An arginine on one helix of the target lies where the heavy and light chains of the binder meet, offering both a positive charge and a long aliphatic stem. Around it are helical hydrophobic residues, a few acids and a loop with accessible backbone. The target is a Tfx family DNA-binding protein from the TACK group, possibly a single domain of it, and the binder is an antibody Fv. All structures and outcomes here are computed, and no binding has been measured.

Target sequence: MPRKYGFLSELQFKVLQLRVERGLSQAEVAKTLGTTRENVTIIENRAKRNVRLAEETIQAYKALLCAAKVNIKAGTHLVDVPGIVVKAGDEIGVKLKVNFTRIYDEVRFKAGDRVSGSRVVKPFTIAIFRDGNIEVTRGLE

Starting binder: VH: QVQLQQSGDDLVKPGASVKLSCKASGYTFTDDFMDWIKQRPGQGLEWIGRIVPGKGKVYYNEIFKGKATLTVDISSSTAYIQLSSLSSEDSAVYFCARFEFVIGGMDYWGQGTSVTVSS VL: DIQMTQSPASLSASVGETVTITCRTSGDVRGSLAWYQQKQGKSPQLLVYNANKLKDGVPSRFSGSGSVTQYTLKISSLQPEDFGNYYCQHDTQGKGTFGGGTKVEIK

Backbone model:
Amino acid sequence: MPRKYGFLSELQFKVLQLRVERGLSQAEVAKTLGTTRENVTIIENRAKRNVRLAEETIQAYKALLCAAKVNIKAGTHLVDVPGIVVKAGDEIGVKLKVNFTRIYDEVRFKAGDRVSGSRVVKPFTIAIFRDGNIEVTRGLE
Amino acid sequence: QVQLQQSGDDLVKPGASVKLSCKASGYTFTDDFMDWIKQRPGQGLEWIGRIVPGKGKVYYNEIFKGKATLTVDISSSTAYIQLSSLSSEDSAVYFCARFEFVIGGMDYWGQGTSVTVSS
Amino acid sequence: DIQMTQSPASLSASVGETVTITCRTSGDVRGSLAWYQQKQGKSPQLLVYNANKLKDGVPSRFSGSGSVTQYTLKISSLQPEDFGNYYCQHDTQGKGTFGGGTKVEIK
């Protein structure tokens, strides 16, 4: 049967919940759960490891789906970026599932430090996935 | 040192058109975006649209399509808004403002131009 | 389109008080929210951008917070020069939208 909290056990989730939502110390969590602080530390470490492994699993799966990477060069005008991405998708037979507004939002949130005014001042990369999604990364180059 | 200097106030007749100007200085005009904002007396701010100098791309608020036309003259670093088929609802102060992409907001504003449409 | 609900529409407060203005969005704006002050007869001035970043030269008694669909402007230790209108604004590339405004009056 599927677990309610993914890879987190019910106890692991409860420990994280008390730590994150209520701001309790490990000692306070131990008192609440009727256990030792040392046991809470072990449970919390296992919970955080499971979260990290789940994040790594998602990234590995995304890497399998990646069909192309587009380098957006310094000097590029922001208005031209969606067209560059669409063209790159067309060249590899991928129709984008995102609109131009979504591409601009991703650039602002993921690569805003690479932009000044309406122009790219430091390069960044846009990954195109086989399902038509995109991801903006702060790039090498 | 960034300045946006808008044209003088205008009194116009219903049904006419008016063209307002916004001259930019203190920065490279084609390096940023220019927005236009309407404010009727005693009312809030209404976003009209955004023009991308050098590219000619314009984004409009849907309710201003057909009413407002945004243009630029790169050589004079001047943005324009033309308002057509004027009615009393168009009587307002019109602001130009520089939109900065990374901050997602307007960091410099013109002084505003008052348009009065009188019968 | 994202709708903006700004509250309260007006408030009165004494010098030295702390006031809070709230902006609620109909969808997630990812922290792309700005706050402006407009004094009577003047142009709006940017105070806060990206929800919680103070523009250079704005007094530290102004602060912004919030995420997803609820954002707040706080004015600590209200001063006489702070009365006027306050507007929130979001930008989801190519669609700027302003809140309805809050008039702040000094008692």
């Amino acid at each position: 049967m599927p677990r309610k909290y993914g890879f987190l056990s019910e106890l692991q989730f409860k420990v994280l919940q008390l730590r994150v939502e209520r701001g309790l110390s490990q000692a306070e969590v131990a008192k609440t759960l009727g256990t030792t602080r040392e046991n809470v530390t072990i449970i919390e470490n296992r919970a955080k490891r499971n979260v990290r492994l789940a994040e790594e699993t998602i990234q590995a799966y995304k890497a399998l789906l990646c069909a192309a990477k587009v380098n957006i060069k310094a000097g590029t005008h922001l208005v031209d970026v969606p067209g560059i991405v669409v063209k790159a998708g067309d060249e590899i037979g991928v129709k984008l599932k995102v609109n131009f507004t979504r591409i601009y939002d991703e650039v602002r949130f993921k690569a805003g430090d690479r932009v000044s005014g309406s122009r790219v001042v430091k390069p960044f990369t846009i990954a195109i996935f086989r399902d038509g999604n995109i991801e903006v990364t702060r790039g090498l180059e | 040192q960034v300045q946006l200097q808008q044209s003088g106030d205008d009194l116009v007749k219903p049904g006419a058109s008016v063209k307002l100007s916004c001259k930019a200085s203190g920065y490279t005009f084609t390096d940023d975006f220019m927005d236009w904002i309407k404010q009727r007396p005693g009312q809030g701010l209404e976003w009209i649209g955004r023009i991308v100098p050098g590219k000619g791309k314009v984004y409009y608020n849907e309710i201003f399509k057909g009413k407002a036309t945004l243009t630029v003259d790169i050589s004079s670093s001047t943005a324009y808004i033309q308002l057509s088929s004027l009615s009393s609802e168009d009587s307002a102060v019109y602001f130009c403002a520089r939109f900065e992409f990374v901050i997602g907001g307007m960091d410099y504003w013109g002084q505003g131009t008052s348009v009065t449409v009188s019968s | 389109d994202i709708q903006m609900t700004q509250s309260p529409a007006s408030l009165s407060a004494s010098v030295g008080e702390t006031v809070t203005i709230t902006c609620r969005t109909s969808g997630d704006v990812r922290g792309s929210l700005a706050w402006y002050q407009q004094k009577q007869g003047k142009s709006p001035q940017l105070l806060v951008y990206n929800a919680n970043k103070l523009k250079d030269g704005v007094p530290s008694r102004f602060s912004g917070s919030g995420s997803v669909t609820q954002y707040t402007l706080k004015i600590s230790s209200l001063q006489p020069e702070d009365f006027g209108n306050y507007y929130c604004q979001h930008d989801t590339q190519g669609k700027g939208t302003f809140g309805g405004g809050t008039k702040v009056e000094i008692k």

Numbering is sequential along each chain. Binder residues are marked heavy or light, and all others belong to the target. Initially, heavy Phe101 in CDR-H3 rests against Leu78, Tyr104, Val107, Val115 and the central arginine, Arg108. Heavy Asp31 in CDR-H1 hydrogen-bonds to Ser118 and forms a salt bridge with Arg119, while light Arg30 in CDR-L1 pairs with Glu106. Each variant is compared with the reference, the best design up to that point.

The binder is first altered by heavy Asp32 to Glu, heavy Tyr59 to Ala and light Ser32 to Arg, and its predicted grip loosens. The heavy swaps involve only marginal contacts. Light Arg32 reaches the backbone of Asp105 but brings its positive charge close to Arg108, and repulsion may outweigh the new hydrogen bond.

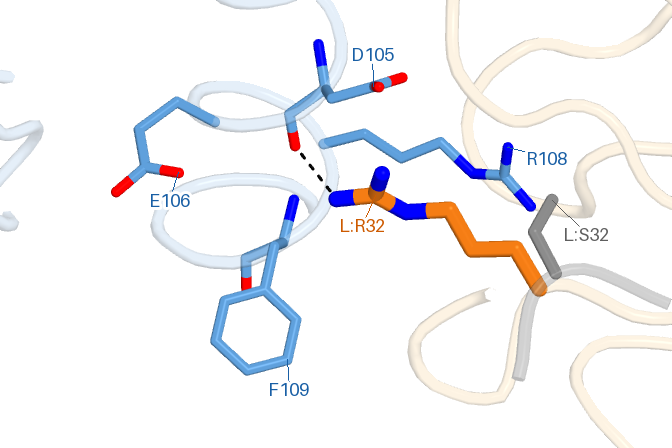
Light Ser32 to Arg near Asp105 and Arg108, with the old side chain gray, the new one orange and target residues blue. Throughout, dashed lines are the polar contacts of just the one model drawn; the discussion ignores those that don't recur across predictions.

Heavy Asp31 to Gln with heavy Phe101 to Met gives a steep decline in predicted affinity. The variant cannot be placed reliably on the target, so its contacts are unknown. Glutamine lacks the charge that pairs with Arg119, and methionine replaces a rigid ring with a flexible chain; either could be responsible.

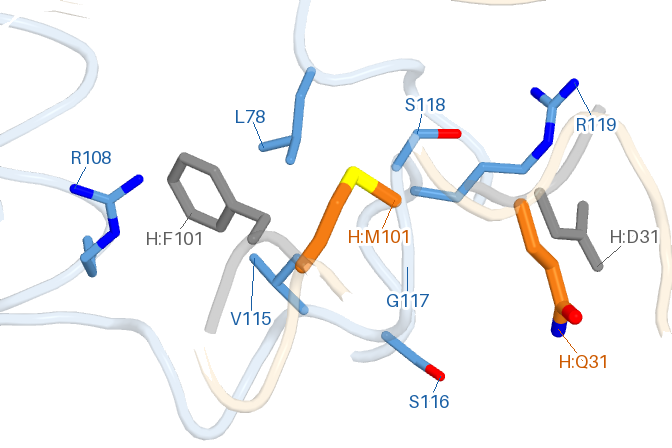
Heavy Phe101 to Met and Asp31 to Gln, overlaid on the reference pose, with Leu78, Arg108 and Arg119.

If heavy Phe33 to Tyr and light Arg30 to Lys are made, expected binding drops sharply. No dependable complex emerges. The first swap adds a hydroxyl to a ring lying against Ser118, and the second keeps the charge but shortens the reach toward Glu106.

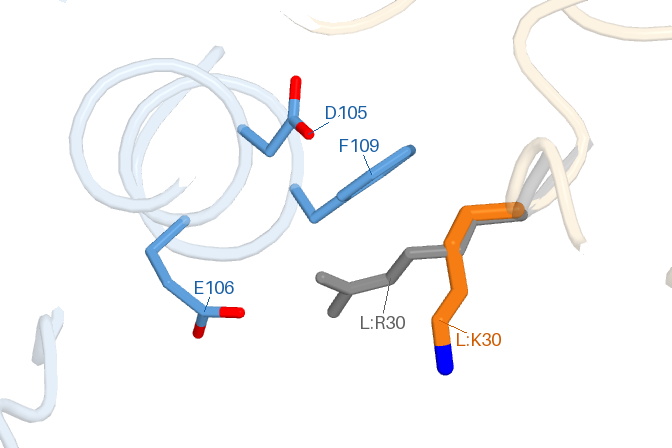
Light Arg30 to Lys, overlaid on the reference pose, with Glu106 and Phe109.

Heavy Phe101 to Tyr, combined with light Arg30 to Lys, is a large predicted setback. The binding mode is again uncertain. A hydroxyl may be poorly accommodated among Leu78, Val107 and Val115, although the lysine, shared with the previous variant, is equally suspect.

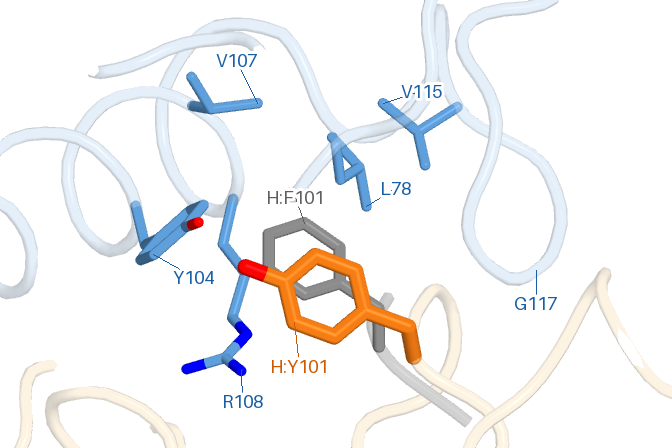
Heavy Phe101 to Tyr, overlaid on the reference pose, with Leu78, Val107 and Val115.

The model suggests that heavy Lys55 to His, light Ser32 to Ile and light Gln93 to Tyr together tighten binding. In CDR-H2, heavy His55 trades a salt bridge to Asp80 for a hydrogen bond and adds Val79 to the existing contact with His77. Light Ile32 lies against Arg108 and Phe109, where serine only grazed the arginine. In CDR-L3, light Tyr93 covers Phe100 and Thr101 as well as Tyr104. Broader nonpolar contact plausibly explains the gain, though no single swap can be credited. All three enter the reference.

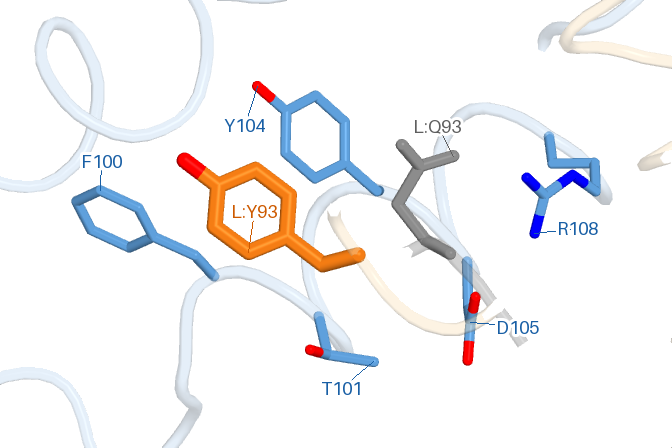
Light Gln93 to Tyr with Phe100, Thr101 and Tyr104.

In the presence of heavy Asp31 to Leu and heavy Gly54 to Glu, modelled binding appears greatly diminished. The complex is too uncertain to interpret. Leucine cannot pair with Arg119, and glutamate adds bulk and charge where the glycine backbone bonds to His77.

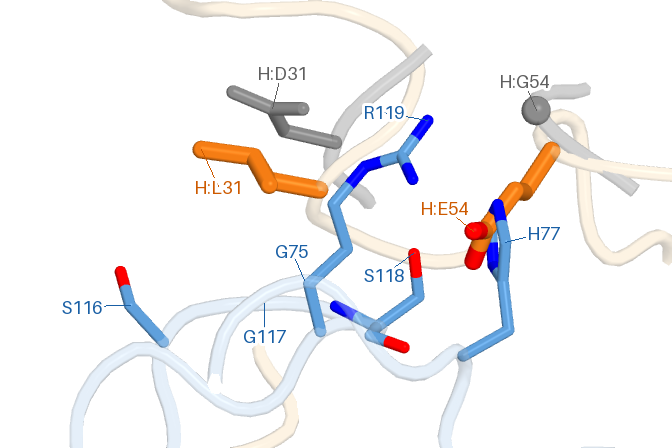
Heavy Asp31 to Leu and Gly54 to Glu, overlaid on the reference pose, with His77, Ser118 and Arg119.

The binder is next altered by heavy Val52 to Asn, heavy Phe101 to Tyr and light Ile32 to Val, and its predicted hold weakens severely. It finds no settled position. Both heavy swaps put polar groups into hydrophobic contacts, the first at Val79, while light Val32 offers less surface to Phe109.

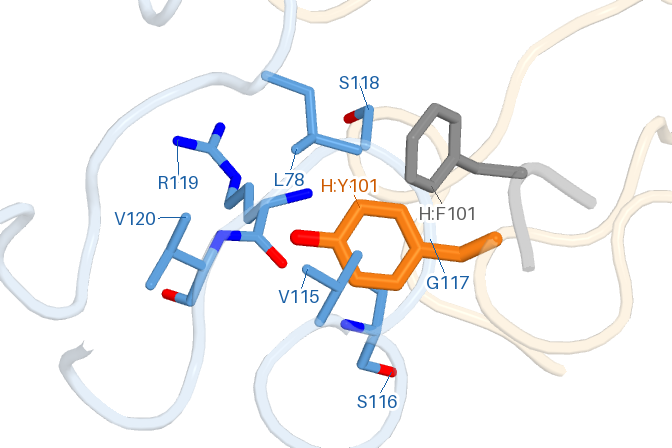
Heavy Phe101 to Tyr, overlaid on the reference pose, with Leu78 and Val115.

For heavy Gly54 to Leu, heavy Tyr59 to Val and light Ile32 to Leu, computed affinity falls far below the reference. No reliable arrangement is available to explain it. Heavy Tyr59 only skims the target, so suspicion falls more on the lost glycine flexibility or the altered branching beside Arg108 and Phe109.

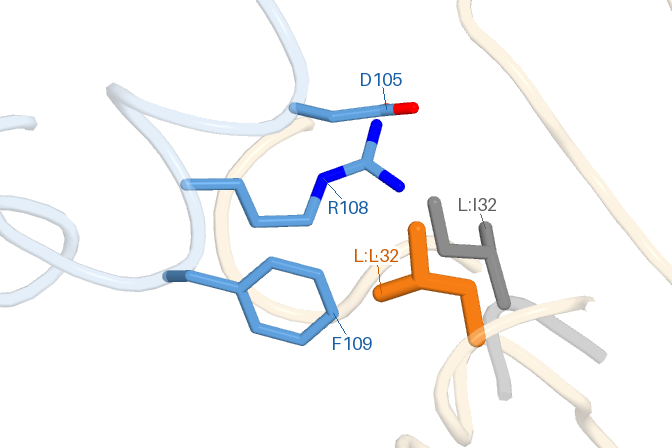
Light Ile32 to Leu with Arg108 and Phe109.

With heavy Thr30 to Trp, heavy His55 to Tyr and heavy Gly104 to Trp, expected binding goes down. Heavy Tyr55 preserves the histidine's contacts, and heavy Trp104 gains Tyr104 and Arg108. However, heavy Trp30 lacks the earlier backbone bond to Arg119, and light Ile32 leaves Arg108. The added bulk may displace useful contacts as it makes its own.

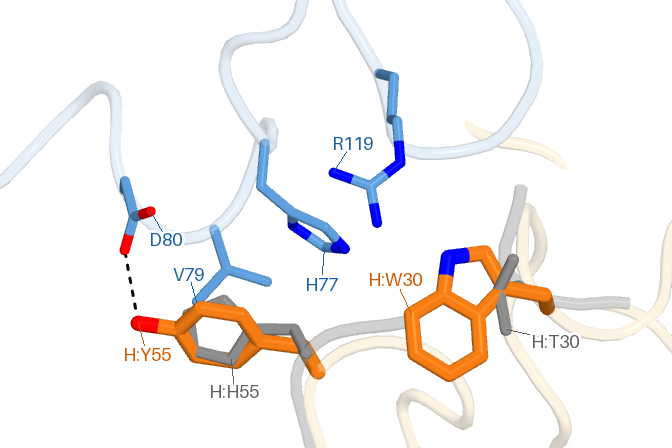
Heavy His55 to Tyr and Thr30 to Trp with His77, Asp80 and Arg119.

Heavy Phe99 to His with light Arg30 to His amounts to a major setback in the prediction. Heavy position 99 stays marginal to Arg108. Light His30 touches Arg102 but gives up the salt bridge that the arginine now makes with Asp105, and heavy Asp31 loses its bridge to Arg119. Losing ion pairs on both sides of the site may explain the decline.

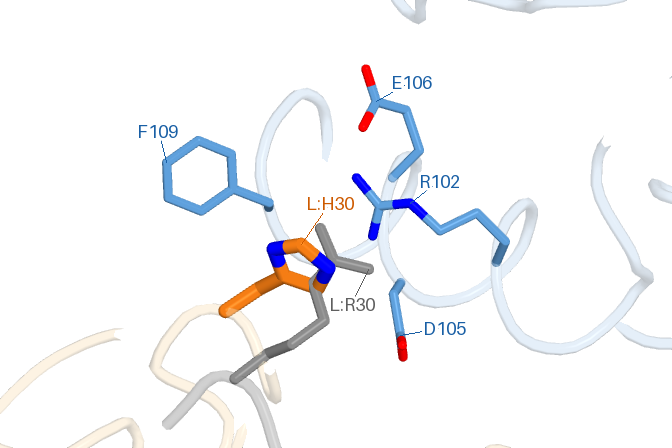
Light Arg30 to His with Arg102, Asp105 and Glu106.

The calculation suggests that heavy Gly54 to Thr, heavy Phe99 to Val and light Ile32 to Thr greatly loosen binding. The variant's orientation is unresolved. Light Thr32 is smaller and more polar than the isoleucine facing Phe109, while heavy Thr54 may constrain CDR-H2.

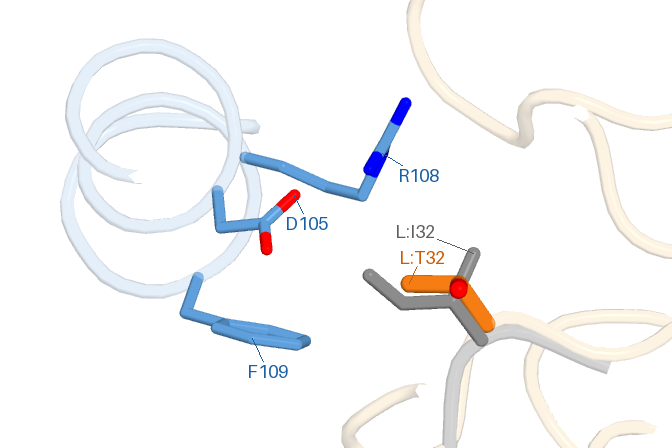
Light Ile32 to Thr, overlaid on the reference pose, with Arg108 and Phe109.

Given heavy Gly104 to Asn and light Tyr93 to Gln, predicted binding appears much weaker. No trustworthy complex forms. The reversion removes the ring covering Phe100, Thr101 and Tyr104, but the starting binder is well placed with that glutamine, so crowding by heavy Asn104 near Arg108 may contribute.

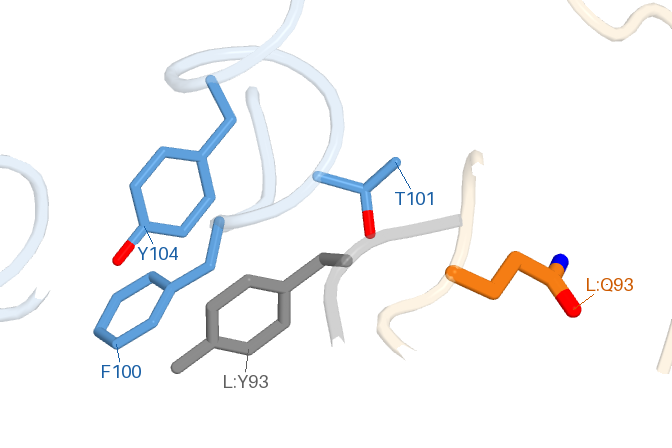
Light Tyr93 to Gln, overlaid on the reference pose, with Phe100, Thr101 and Tyr104.

Altering the binder by heavy Val52 to Leu and light Arg30 to Trp substantially loosens its modelled grip. Heavy Leu52 meets Ser118 instead of Val79, and heavy Phe33 loses Ser118, which suggests a shifted fit. Light Trp30 merely brushes the helix and cannot replace the salt bridge to Asp105.

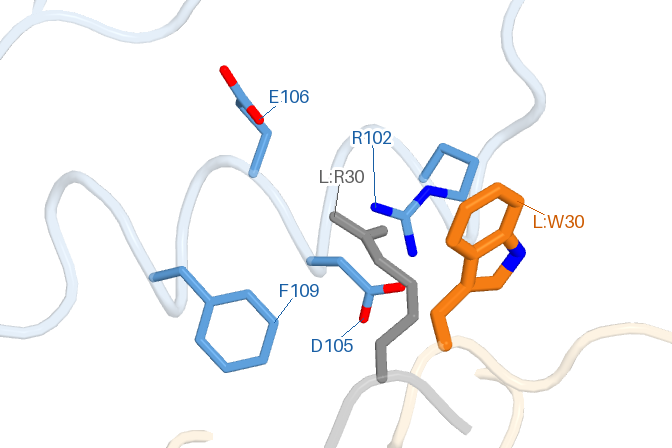
Light Arg30 to Trp with Arg102, Asp105 and Phe109.

Heavy Asp32 to Trp improves predicted affinity over the reference. Whereas the aspartate hardly engages the target loop, tryptophan lies on Gly117 and gains a backbone hydrogen bond to Ser118. A glycine leaves the main chain exposed, which probably suits a flat ring. Heavy Phe33 and heavy Tyr59 take over Val79 from heavy Val52 and heavy Lys57, and the bond from heavy Gly54 to His77 proves dispensable. The swap is carried forward.

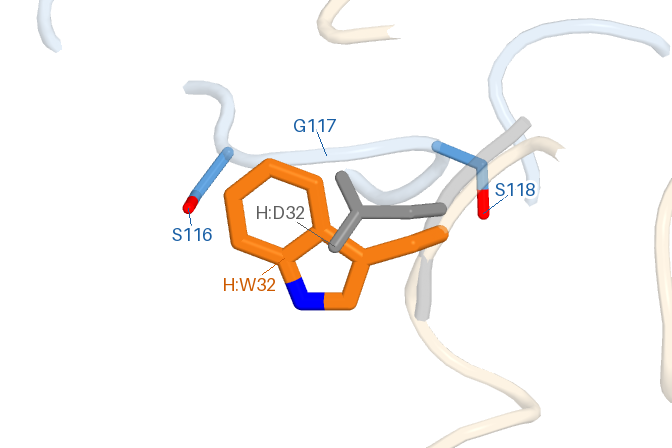
Heavy Asp32 to Trp with Ser116, Gly117 and Ser118.

If heavy Glu100 to Ile is made, expected binding stays about level. The glutamate's hydrogen bond to the Gly117 backbone disappears, and isoleucine makes no lasting contact. That bond seems to contribute little, or is offset by rearrangements nearby. The reference keeps glutamate.

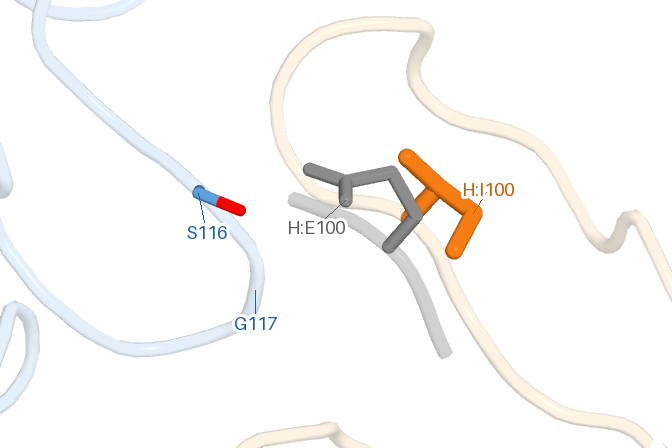
Heavy Glu100 to Ile with Ser116 and Gly117.

The combination of heavy Phe33 to His, heavy Lys57 to Val and light Arg30 to Phe is a severe predicted setback. Its placement is indeterminate. Histidine adds polarity against Val79, and phenylalanine cannot pair with Asp105 or Glu106. Heavy Lys57 has little contact to lose.

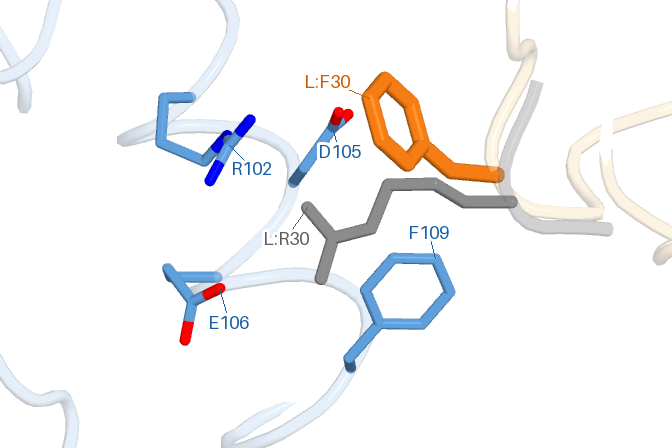
Light Arg30 to Phe, overlaid on the reference pose, with Asp105, Glu106 and Phe109.

The modelled complex suggests that heavy Val102 to Leu with light Thr92 to Asn tightens binding. Heavy Leu102 retains Gly112 and Val115 and adds a backbone hydrogen bond to Arg108. Light Asn92 turns a glancing contact with Thr101 into a hydrogen bond, and heavy Phe101 gains a backbone bond to Gly117. These additions presumably outweigh the lost bridge from light Arg30 to Glu106. Both swaps are kept.

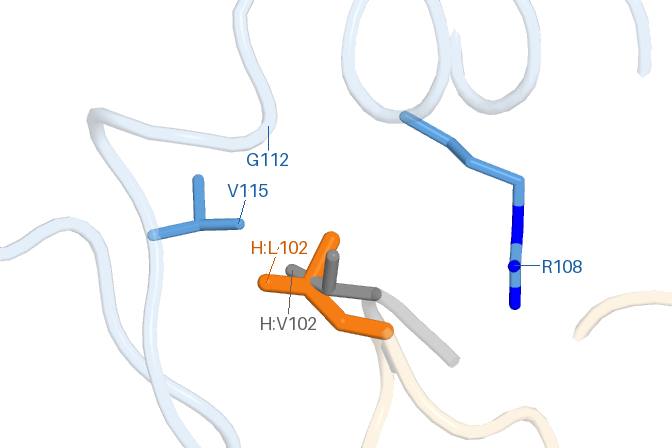
Heavy Val102 to Leu with Arg108, Gly112 and Val115.

This variant is the best overall, with a confidently modelled interface and far better predicted binding than the start. It carries heavy Trp32, His55 and Leu102, and light Ile32, Asn92 and Tyr93.

Final binder: VH: QVQLQQSGDDLVKPGASVKLSCKASGYTFTDWFMDWIKQRPGQGLEWIGRIVPGHGKVYYNEIFKGKATLTVDISSSTAYIQLSSLSSEDSAVYFCARFEFLIGGMDYWGQGTSVTVSS VL: DIQMTQSPASLSASVGETVTITCRTSGDVRGILAWYQQKQGKSPQLLVYNANKLKDGVPSRFSGSGSVTQYTLKISSLQPEDFGNYYCQHDNYGKGTFGGGTKVEIK

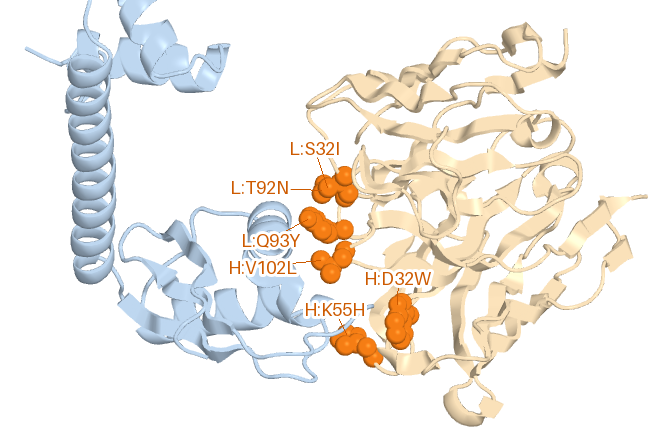
The final complex, with the target pale blue, the binder pale orange and side chains that differ from the start as orange spheres.

The predictions favor a hydrophobic center, with phenylalanine at heavy 101, leucine at heavy 102 and isoleucine at light 32 surrounding Arg108 and its neighbors. Rings suit the flanks: tryptophan at heavy 32 over Gly117, phenylalanine at heavy 33 and histidine at heavy 55 by Val79, and tyrosine at light 93 against Tyr104. At the edges, the favored pairs are heavy Asp31 with Arg119, light Arg30 with Asp105, and light Asn92 with Thr101. Heavy 100 tolerates the loss of its charge.

The predictions discourage replacing heavy Asp31, heavy Phe101 or light Arg30, adding side chains at heavy Gly54 or heavy Gly104, and placing positive charge beside Arg108. These cautions all come from combined swaps and remain inferences. Only the tryptophan at heavy 32 shows a predicted benefit in isolation.